The target was the knottin scorpion toxin-like domain-containing protein of Triticum aestivum.

Target sequence: MQMRSATLCFLIILVLLGSSTHAENCNTHEITIDACVKPICKLACLASYGKHLREYGCTGSPPVICVCYVCHD

Starting nanobody, numbered sequentially along the chain: QVQLVESGGGLVQPGGSLRLSCAASGFISRIAFAGWYRQAPGKQRELVARFVNADYTYYADSVKGRFTISGDNAKNTVYLQMNSLKPEDTAVYYCNAYELTRGGGPTLSSYWGQGTQVTVSS

Predicted complex (target, then binder):
């Protein structure tokens, strides 16, 4: 009982610390690209999100999803 | 079906200028980015210029300072202004554009034109 209560408090503290350490508001966005390759995904993400783009990449097998990692102040 | 139509090619003397246009025929919601490629006889197709927006424009080193890419979203048209043309610029020029459509989720689709000949010769 005591060990589970300490574990729960520890988990709650970790969640709060994780939340408080994020200064930017960041999300992922997906764009379907029939034959996703990294250069094209980059351009699609730039066209949609401009300077807020932080990272990008193709995912899936075959890769048809371009993921844009986007952060706002 | 959307088709890209290039125009403005032709024969020009060295040092001359041409303006290429690439217009989308049919309905297109938004050009997300576009570019011009060229292929000379016996050579591989090469990227000449690509336009995403004012802050993200690419030029091949061989054309920097001479060529300018621009777009008009109201007309779904992409332009390539070619100044100070050289015989080495002789090629078939191809337009390529990507459309971003929206609906259940964003989708990016690509289109190619059939090309326009540019010949720079005295």
């Amino acid at each position: 009982m005591q060990m589970r209560s300490a574990t729960l408090c520890f988990l709650i503290i970790l969640v709060l610390l994780g939340s408080s350490t994020h200064a930017e508001n960041c999300n992922t966005h997906e764009i379907t690209i029939d034959a996703c390759v990294k250069p094209i995904c980059k351009l699609a993400c730039l066209a949609s999100y401009g300077k807020h783009l932080r990272e990008y990449g193709c995912t899936g097998s075959p890769p048809v999803i371009c993921v844009c990692y986007v952060c706002h102040d | 079906q959307v088709q890209l139509v290039e125009s403005g090619g032709g024969l020009v003397q060295p040092g001359g200028s041409l303006r290429l246009s690439c217009a989308a025929s049919g309905f297109i919601s938004r050009i997300a980015f576009a570019g011009w490629y060229r292929q000379a006889p016996g050579k591989q197709r090469e990227l000449v210029a690509r336009f995403v927006n004012a802050d993200y424009t690419y030029y091949a080193d061989s054309v920097k300072g001479r060529f300018t890419i621009s777009g008009d979203n109201a007309k779904n048209t992409v332009y390539l202004q070619m100044n100070s043309l050289k015989p080495e610029d002789t090629a078939v020029y191809y337009c390529n554009a990507y459309e971003l459509t929206r609906g259940g989720g964003p989708t990016l689709s690509s289109y190619w034109g059939q090309g326009t000949q540019v010949t720079v010769s005295s």

All structures were generated by modelling, and the effects on binding were predicted from them rather than measured.

## Variant 1: Val52Leu/Asp55Glu

The CDR2 swaps Val52Leu/Asp55Glu outperformed the starting nanobody in silico, and this variant became the working design. Binder Val52 had rested against Leu46 and Ala47 on the target's helical surface, and the longer leucine kept both while also reaching target Leu43. Elsewhere, binder Phe33 gained contact with target Ile40, and binder Leu108 with target Ala44. Neither acidic residue at binder position 55 engaged the target consistently. Fuller hydrophobic packing was therefore the likelier explanation, although the swaps were not tested separately.

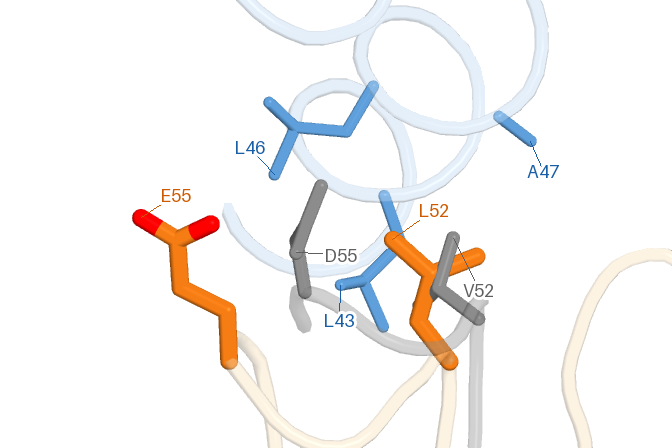
Val52Leu/Asp55Glu, with old side chains in gray, new ones in orange, and target Leu43, Leu46 and Ala47 in blue. The close-ups each come from a single predicted structure, whose polar contacts are dashed; the text follows the consensus of the predictions, so the two can differ.

## Variant 2: Ser109Arg

Ser109Arg performed about as well as the working design in silico and was not kept. Neither serine nor arginine at this CDR3 position made a lasting contact with the target, which may explain why a much larger, charged side chain was tolerated without benefit.

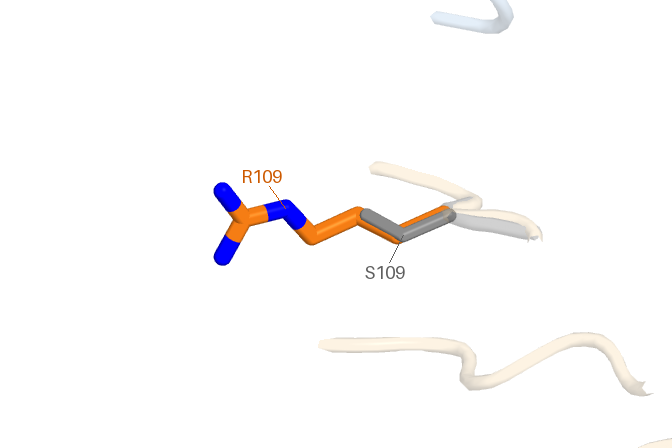
Ser109Arg, with no target residue near enough to be drawn.

## Variant 3: Tyr98Leu/Thr107Asn

Tyr98Leu/Thr107Asn underperformed the working design by a wide margin in silico. In CDR3, Tyr98 had lain against target Ile40 and Thr107 against target Thr32, but the variant could not be placed reliably on the target. Loss of the aromatic ring, of threonine's branched shape, or of both could have been responsible.

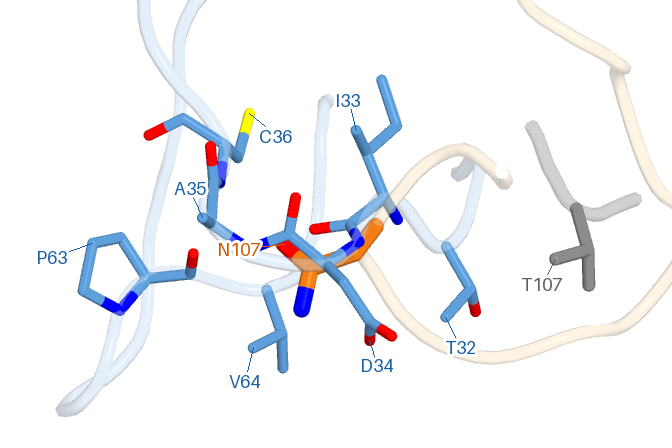
Thr107Asn, overlaid on the earlier pose, with target Thr32, Ile33, Asp34, Ala35, Cys36, Pro63 and Val64.

## Variant 4: Phe33Leu

The single CDR1 swap Phe33Leu greatly underperformed in silico. The phenylalanine had covered a nonpolar helical patch formed by target Ile40, Leu43 and Ala44, and with leucine no dependable binding mode emerged. Since leucine is also hydrophobic, the result suggested that this patch called for the size and flat shape of the ring.

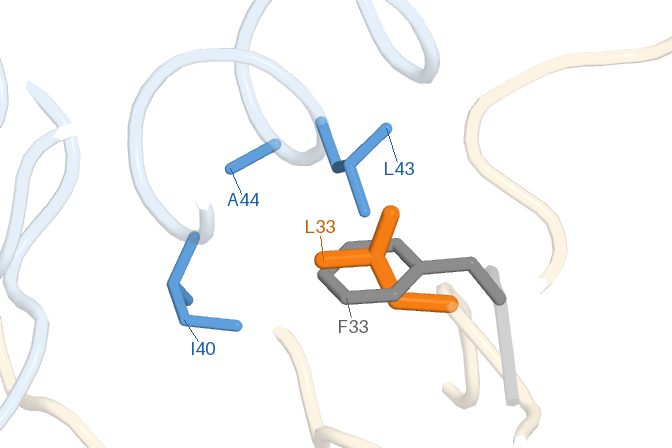
Phe33Leu, superimposed on the earlier pose, beside target Ile40, Leu43 and Ala44.

## Variant 5: Pro106Leu

With Pro106Leu, the nanobody underperformed the working design in silico. Pro106 in CDR3 had sat against target Ile31 and formed a main-chain hydrogen bond with target Thr32, tying the loop to a strand. The variant adopted a different pose, in which Leu106 met target Leu46 instead. Proline restricts the backbone, so its removal may have let the loop shift in this sequence background.

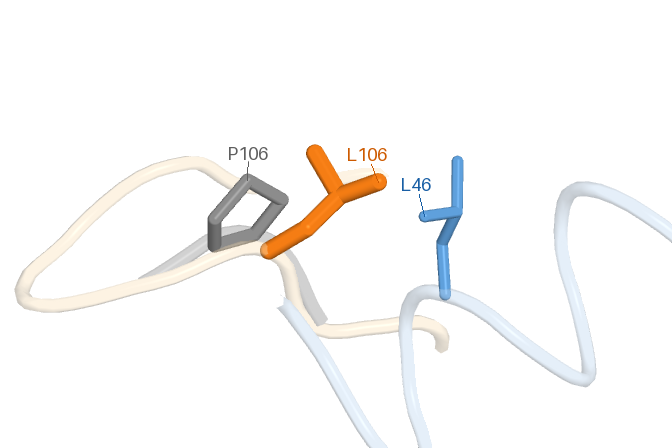
Pro106Leu near target Leu46, with the previous binder laid onto the new pose.

## Variant 6: Phe33Leu/Leu108Tyr

Phe33Leu/Leu108Tyr underperformed severely in silico, and its placement on the target was uncertain. Besides removing the ring that covered target Ile40, Leu43 and Ala44, it enlarged binder Leu108, which had nestled against target Ile33 and Ala44 while its backbone bonded to that of Thr32. Phe33Leu had already caused a large loss alone, so the tyrosine's effect could not be judged.

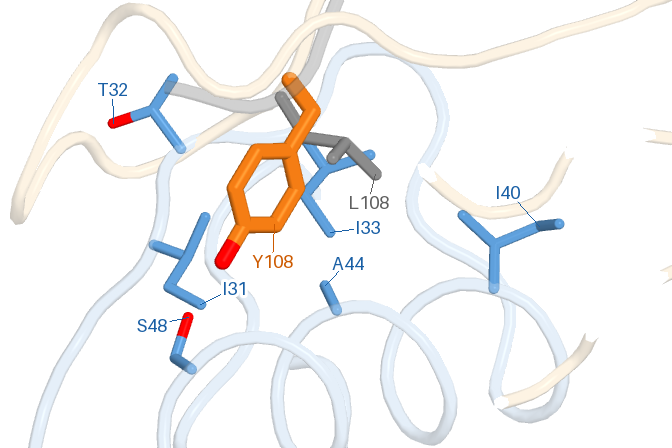
Leu108Tyr, overlaid on the earlier pose, among target Ile31, Thr32, Ile33, Ile40, Ala44 and Ser48.

## Variant 7: Phe33Glu

In silico, Phe33Glu fell far below the working design. The aromatic contact with target Ile40, Leu43 and Ala44 was removed, and no credible complex was obtained. Burying a carboxylate on these nonpolar residues would mean shedding water without gaining a polar partner, a cost that probably added to the loss of the ring.

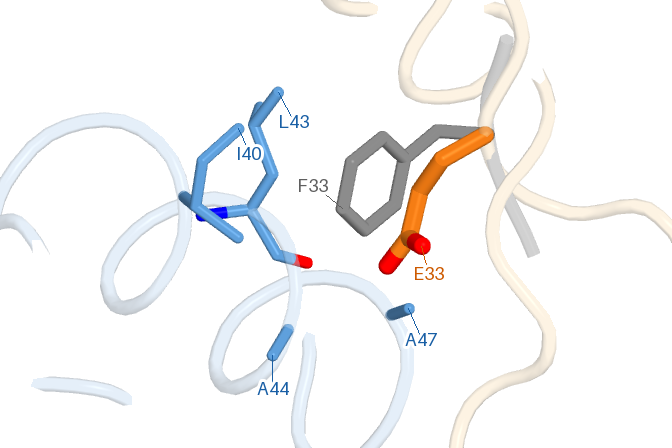
Phe33Glu, placed on the earlier pose, with target Ile40, Leu43, Ala44 and Ala47.

## Variant 8: Phe33Tyr/Tyr56His

The working design far outperformed Phe33Tyr/Tyr56His in silico, and the variant had no well-defined pose. Tyrosine retained the ring at binder position 33 but added a hydroxyl near target Ile40, Leu43 and Ala44. In CDR2, histidine offered a smaller, more polar ring where Tyr56 had leaned on target Leu46. Added polarity at either site might have suited this surface poorly, but the effects could not be separated.

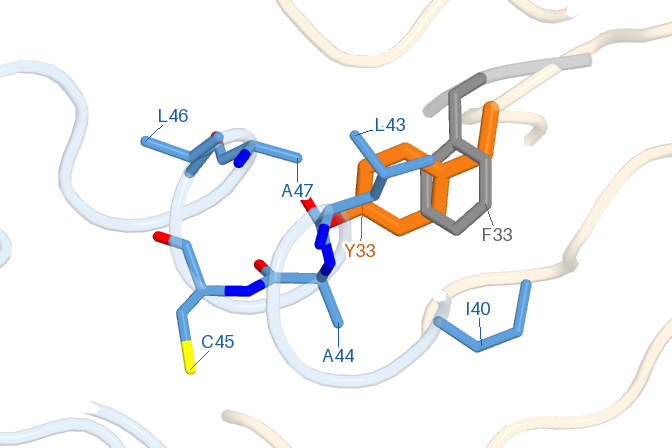
Phe33Tyr, overlaid on the earlier pose, with target Ile40, Leu43, Ala44, Cys45, Leu46 and Ala47.

## Variant 9: Arg50Lys/Leu52Tyr

Arg50Lys/Leu52Tyr underperformed heavily in silico. Binder Arg50 had lain along target Leu43, and binder Leu52 had fitted against target Leu43, Leu46 and Ala47. Lysine preserved the charge but lacked arginine's flat guanidinium group, while tyrosine may have been too bulky for the space leucine had filled. Without a trustworthy pose for the variant, both explanations remained tentative.

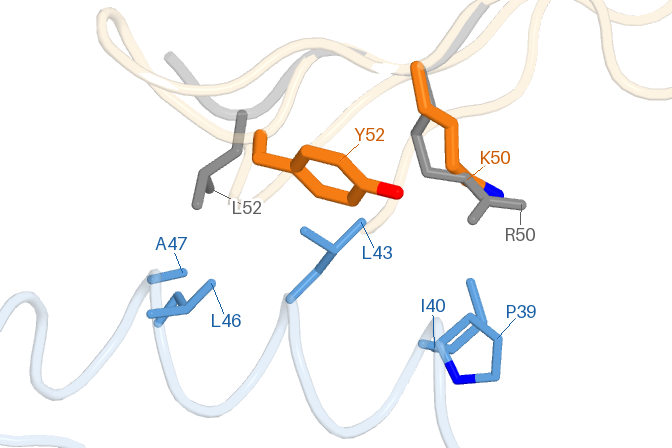
Arg50Lys/Leu52Tyr, superimposed on the earlier pose, with target Pro39, Ile40, Leu43, Leu46 and Ala47.

## Variant 10: Ala32Met/Thr107Gln

A large drop in performance in silico followed Ala32Met/Thr107Gln. Ala32 in CDR1 had only grazed target Ala47, and binder Thr107 had contacted target Thr32. Both swaps replaced compact side chains with long, flexible ones that may have been hard to accommodate, but the modelled complex was too uncertain to locate the problem.

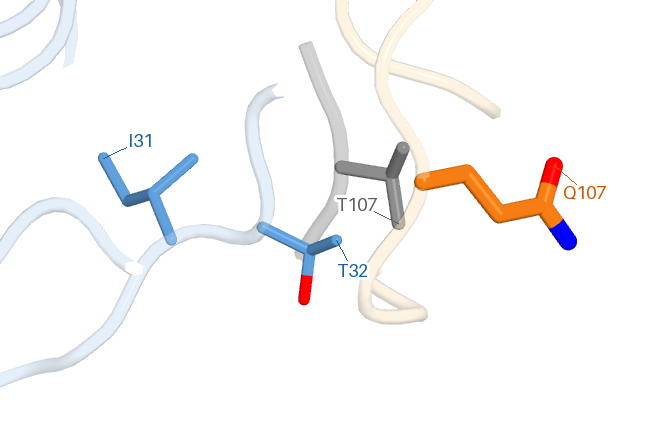
Thr107Gln, placed on the earlier pose, next to target Ile31 and Thr32.

## Variant 11: Ala32Val/Tyr98Phe

Ala32Val/Tyr98Phe roughly matched the working design in silico and was not carried forward. Valine turned the binder's glancing contact with target Ala47 into closer packing, and phenylalanine met target Ile40 as tyrosine had. Unless opposing effects cancelled, the hydroxyl of binder Tyr98 appeared dispensable when the ring remained.

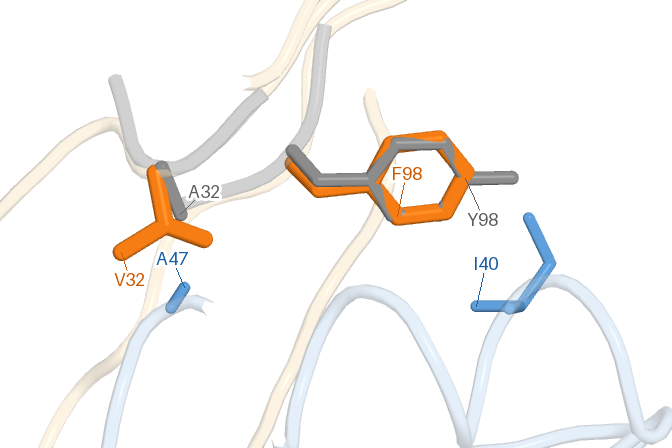
Ala32Val/Tyr98Phe, shown with target Ile40 and Ala47.

## Variant 12: Leu100Ala

The CDR3 swap Leu100Ala sharply underperformed in silico and left no reliable pose. The leucine had only brushed target Ile31 and Ser48, so its direct contacts did not explain a loss of this size. It may instead have supported the shape of the binder's own loop.

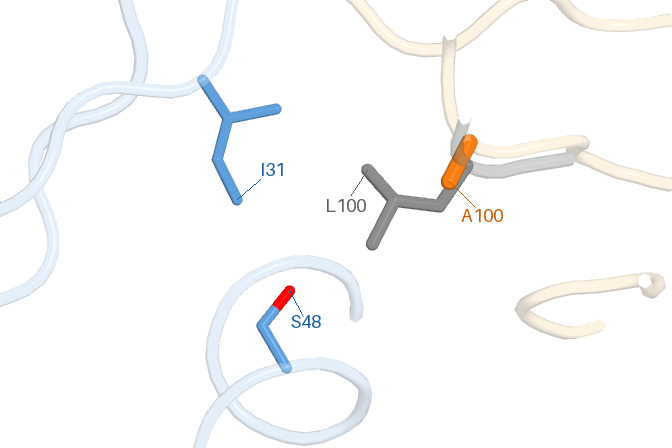
Leu100Ala, overlaid on the earlier pose, near target Ile31 and Ser48.

## Variant 13: Tyr98Ile/Leu108Val

Tyr98Ile/Leu108Val trailed far behind the working design in silico, with no convincing placement on the target. Isoleucine removed the ring that had met target Ile40, and valine shortened the side chain that had spanned target Ile33 and Ala44. Both replacements branch close to the backbone, so they may have lacked the necessary reach, and valine might also have disturbed the main-chain bond to target Thr32. Neither swap could be singled out.

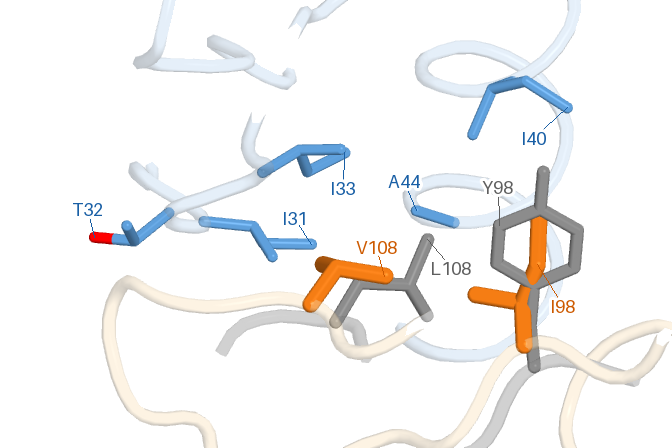
Tyr98Ile/Leu108Val, superimposed on the earlier pose, with target Ile31, Thr32, Ile33, Ile40 and Ala44.

## Variant 14: Leu52Ile/Tyr98Ile

The variant carrying Leu52Ile/Tyr98Ile greatly underperformed in silico, and its binding mode was unresolved. It shared Tyr98Ile with the preceding variant, which cast suspicion on the loss of the ring beside target Ile40. However, moving the branch point at binder position 52 could also have spoiled the fit against target Leu43, Leu46 and Ala47.

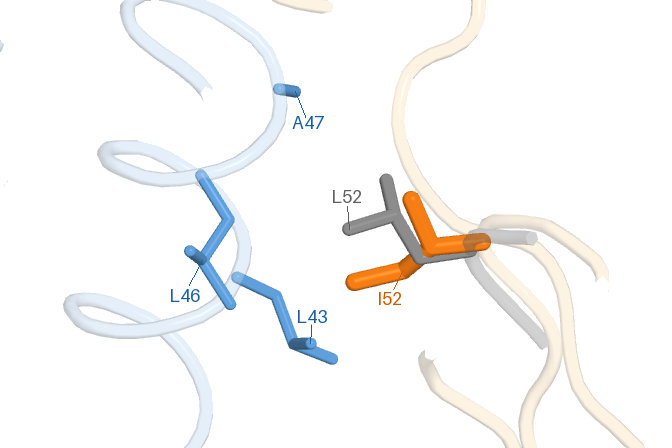
Leu52Ile, placed on the earlier pose, beside target Leu43, Leu46 and Ala47.

## Variant 15: Ala34Trp

Ala34Trp outperformed the working design in silico and was carried forward alongside Val52Leu/Asp55Glu. Neither alanine nor tryptophan at this CDR1 position held a persistent contact with the target, so the interface offered no direct explanation. The large indole may have filled space within the nanobody and steadied neighboring Phe33 or CDR3.

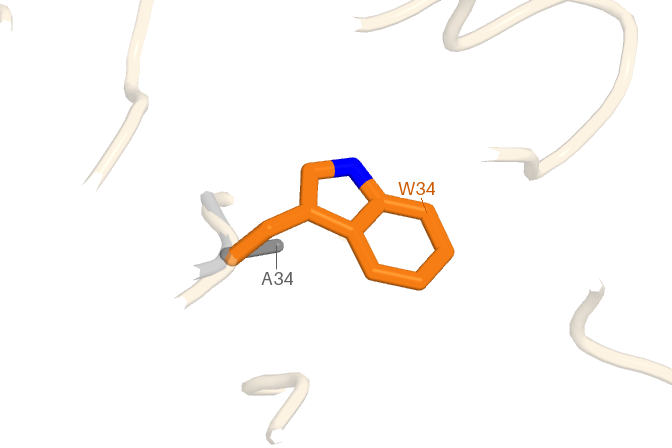
Ala34Trp, with no target residue close enough to appear.

## Variant 16: Pro106Leu with Trp34 present

Applied to the working design that now contained Trp34, Pro106Leu underperformed by a large margin in silico. The proline had still contacted target Ile31 and bonded through its backbone to target Thr32, whereas the leucine variant could not be positioned with confidence. Trp34 evidently did not make up for the swap, and a less constrained CDR3 again offered a possible reason in this background.

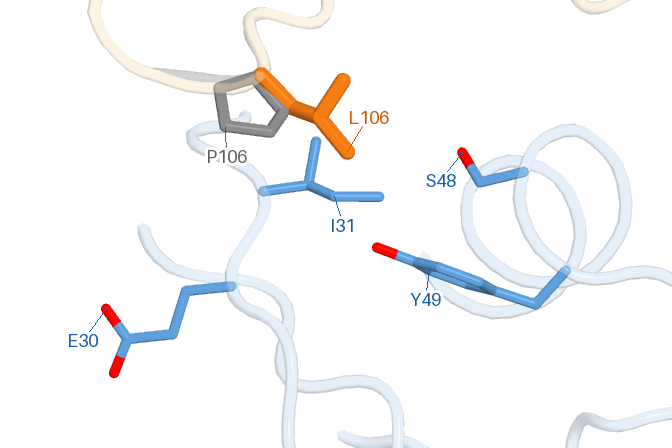
Pro106Leu, overlaid on the earlier pose, with target Glu30, Ile31, Ser48 and Tyr49.

## Variant 17: Pro106Val/Leu108Arg

In silico, the working design far outperformed Pro106Val/Leu108Arg, which yielded no dependable complex. Both original residues had formed main-chain hydrogen bonds with target Thr32, with Pro106 also touching target Ile31 and Leu108 touching target Ile33 and Ala44. Arginine would bring a charge into the latter nonpolar site, a plausible penalty that could not be distinguished from the effect of replacing proline.

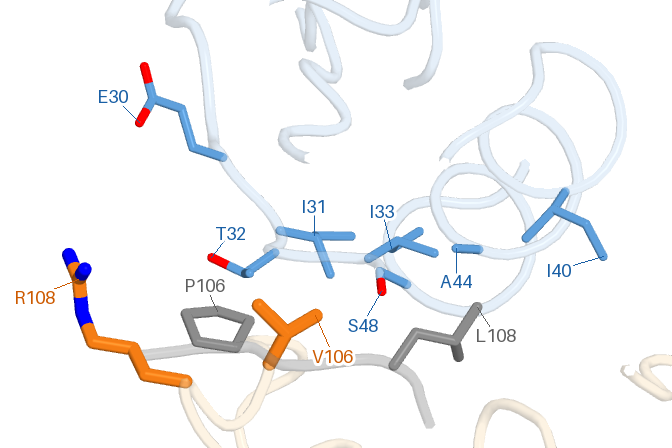
Pro106Val/Leu108Arg, shown with target Glu30, Ile31, Thr32, Ile33, Ile40, Ala44 and Ser48.

## Variant 18: Tyr58Asp/Pro106Leu

Tyr58Asp/Pro106Leu outperformed the working design in silico, and both swaps were adopted. This time binder Leu106 preserved proline's contact with target Ile31 and its backbone hydrogen bond to target Thr32, although binder Thr107 no longer rested on Thr32. Position 58 in CDR2 had no stable contact with the target as either tyrosine or aspartate.

This sequence differed from variant 16 only by Tyr58Asp, so the aspartate accounted for the recovery when Leu106 was present. The contacts did not reveal how, and its value alongside proline was not tested. Leucine thus seemed compatible with the hydrophobic target Ile31, provided that the rest of the binder supported the pose.

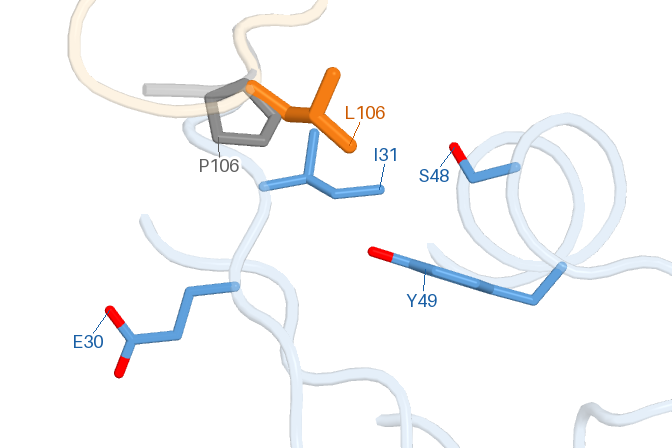
Pro106Leu, shown with target Glu30, Ile31, Ser48 and Tyr49.

## Variant 19: Tyr98Lys

Tyr98Lys strongly underperformed the working design in silico and was discarded. Lysine still reached target Ile40, and binder Thr107 regained its contact with target Thr32, so simply touching the target was not sufficient. A flexible, charged chain probably covered the isoleucine less well than a broad ring, consistent with phenylalanine being the only replacement at binder position 98 found in a variant that held its ground.

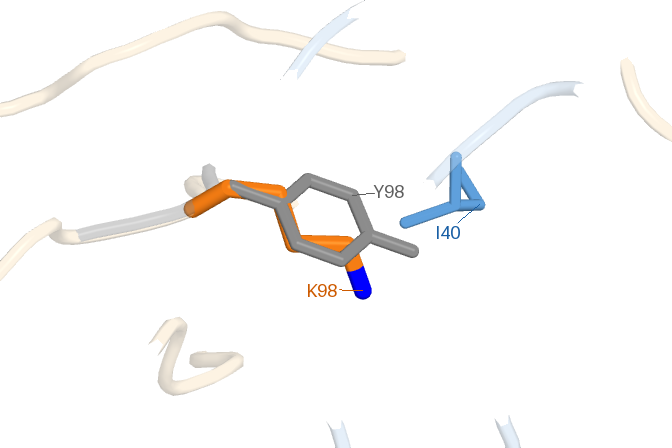
Tyr98Lys beside target Ile40.

## The resulting design

The best design was variant 18, which carried Ala34Trp/Val52Leu/Asp55Glu/Tyr58Asp/Pro106Leu and far outperformed the starting nanobody in silico.

Final sequence: QVQLVESGGGLVQPGGSLRLSCAASGFISRIAFWGWYRQAPGKQRELVARFLNAEYTDYADSVKGRFTISGDNAKNTVYLQMNSLKPEDTAVYYCNAYELTRGGGLTLSSYWGQGTQVTVSS

Its interface was predicted with confidence. CDR1, CDR2 and Tyr98 of CDR3 covered the target's helical surface, while binder Leu106 and Leu108 held the strand. Relative to the start, the contacts also included a hydrogen bond from binder Arg30 to the backbone of target Ala47, and packing between binder Arg50 and target Ile40.

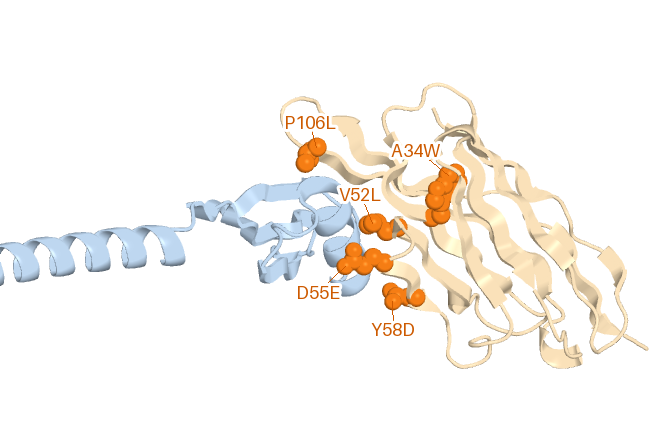
The whole final complex, with the target in pale blue, the binder in pale orange, and side chains that differ from the start as orange spheres.

## What the predictions favored

Against the target's helical surface, the predictions favored closely fitting, largely nonpolar side chains. The clearest preferences were phenylalanine at binder position 33, over target Ile40, Leu43 and Ala44, and tyrosine or phenylalanine at position 98, against target Ile40. Leucine at binder position 52 spanned target Leu43, Leu46 and Ala47, flanked by binder Arg50 and Tyr56, although the evidence for these CDR2 residues came only from paired swaps.

Along the strand, the favored designs bonded to the backbone of target Thr32 through binder positions 106 and 108. Position 108 carried leucine against target Ile33 and Ala44, and position 106 met target Ile31 with proline or, only when Asp58 was present, leucine. The predictions also favored binder Leu100 and Trp34, despite their having little or no contact with the target.

The swaps to avoid, by these predictions, were those that replaced the rings at binder positions 33 and 98 with aliphatic or charged side chains, trimmed Leu100, or removed Pro106 without the accompanying Asp58. Tyrosine or isoleucine at binder position 52, and tyrosine, valine or arginine at 108, appeared only in strongly disfavored pairs and also warranted caution.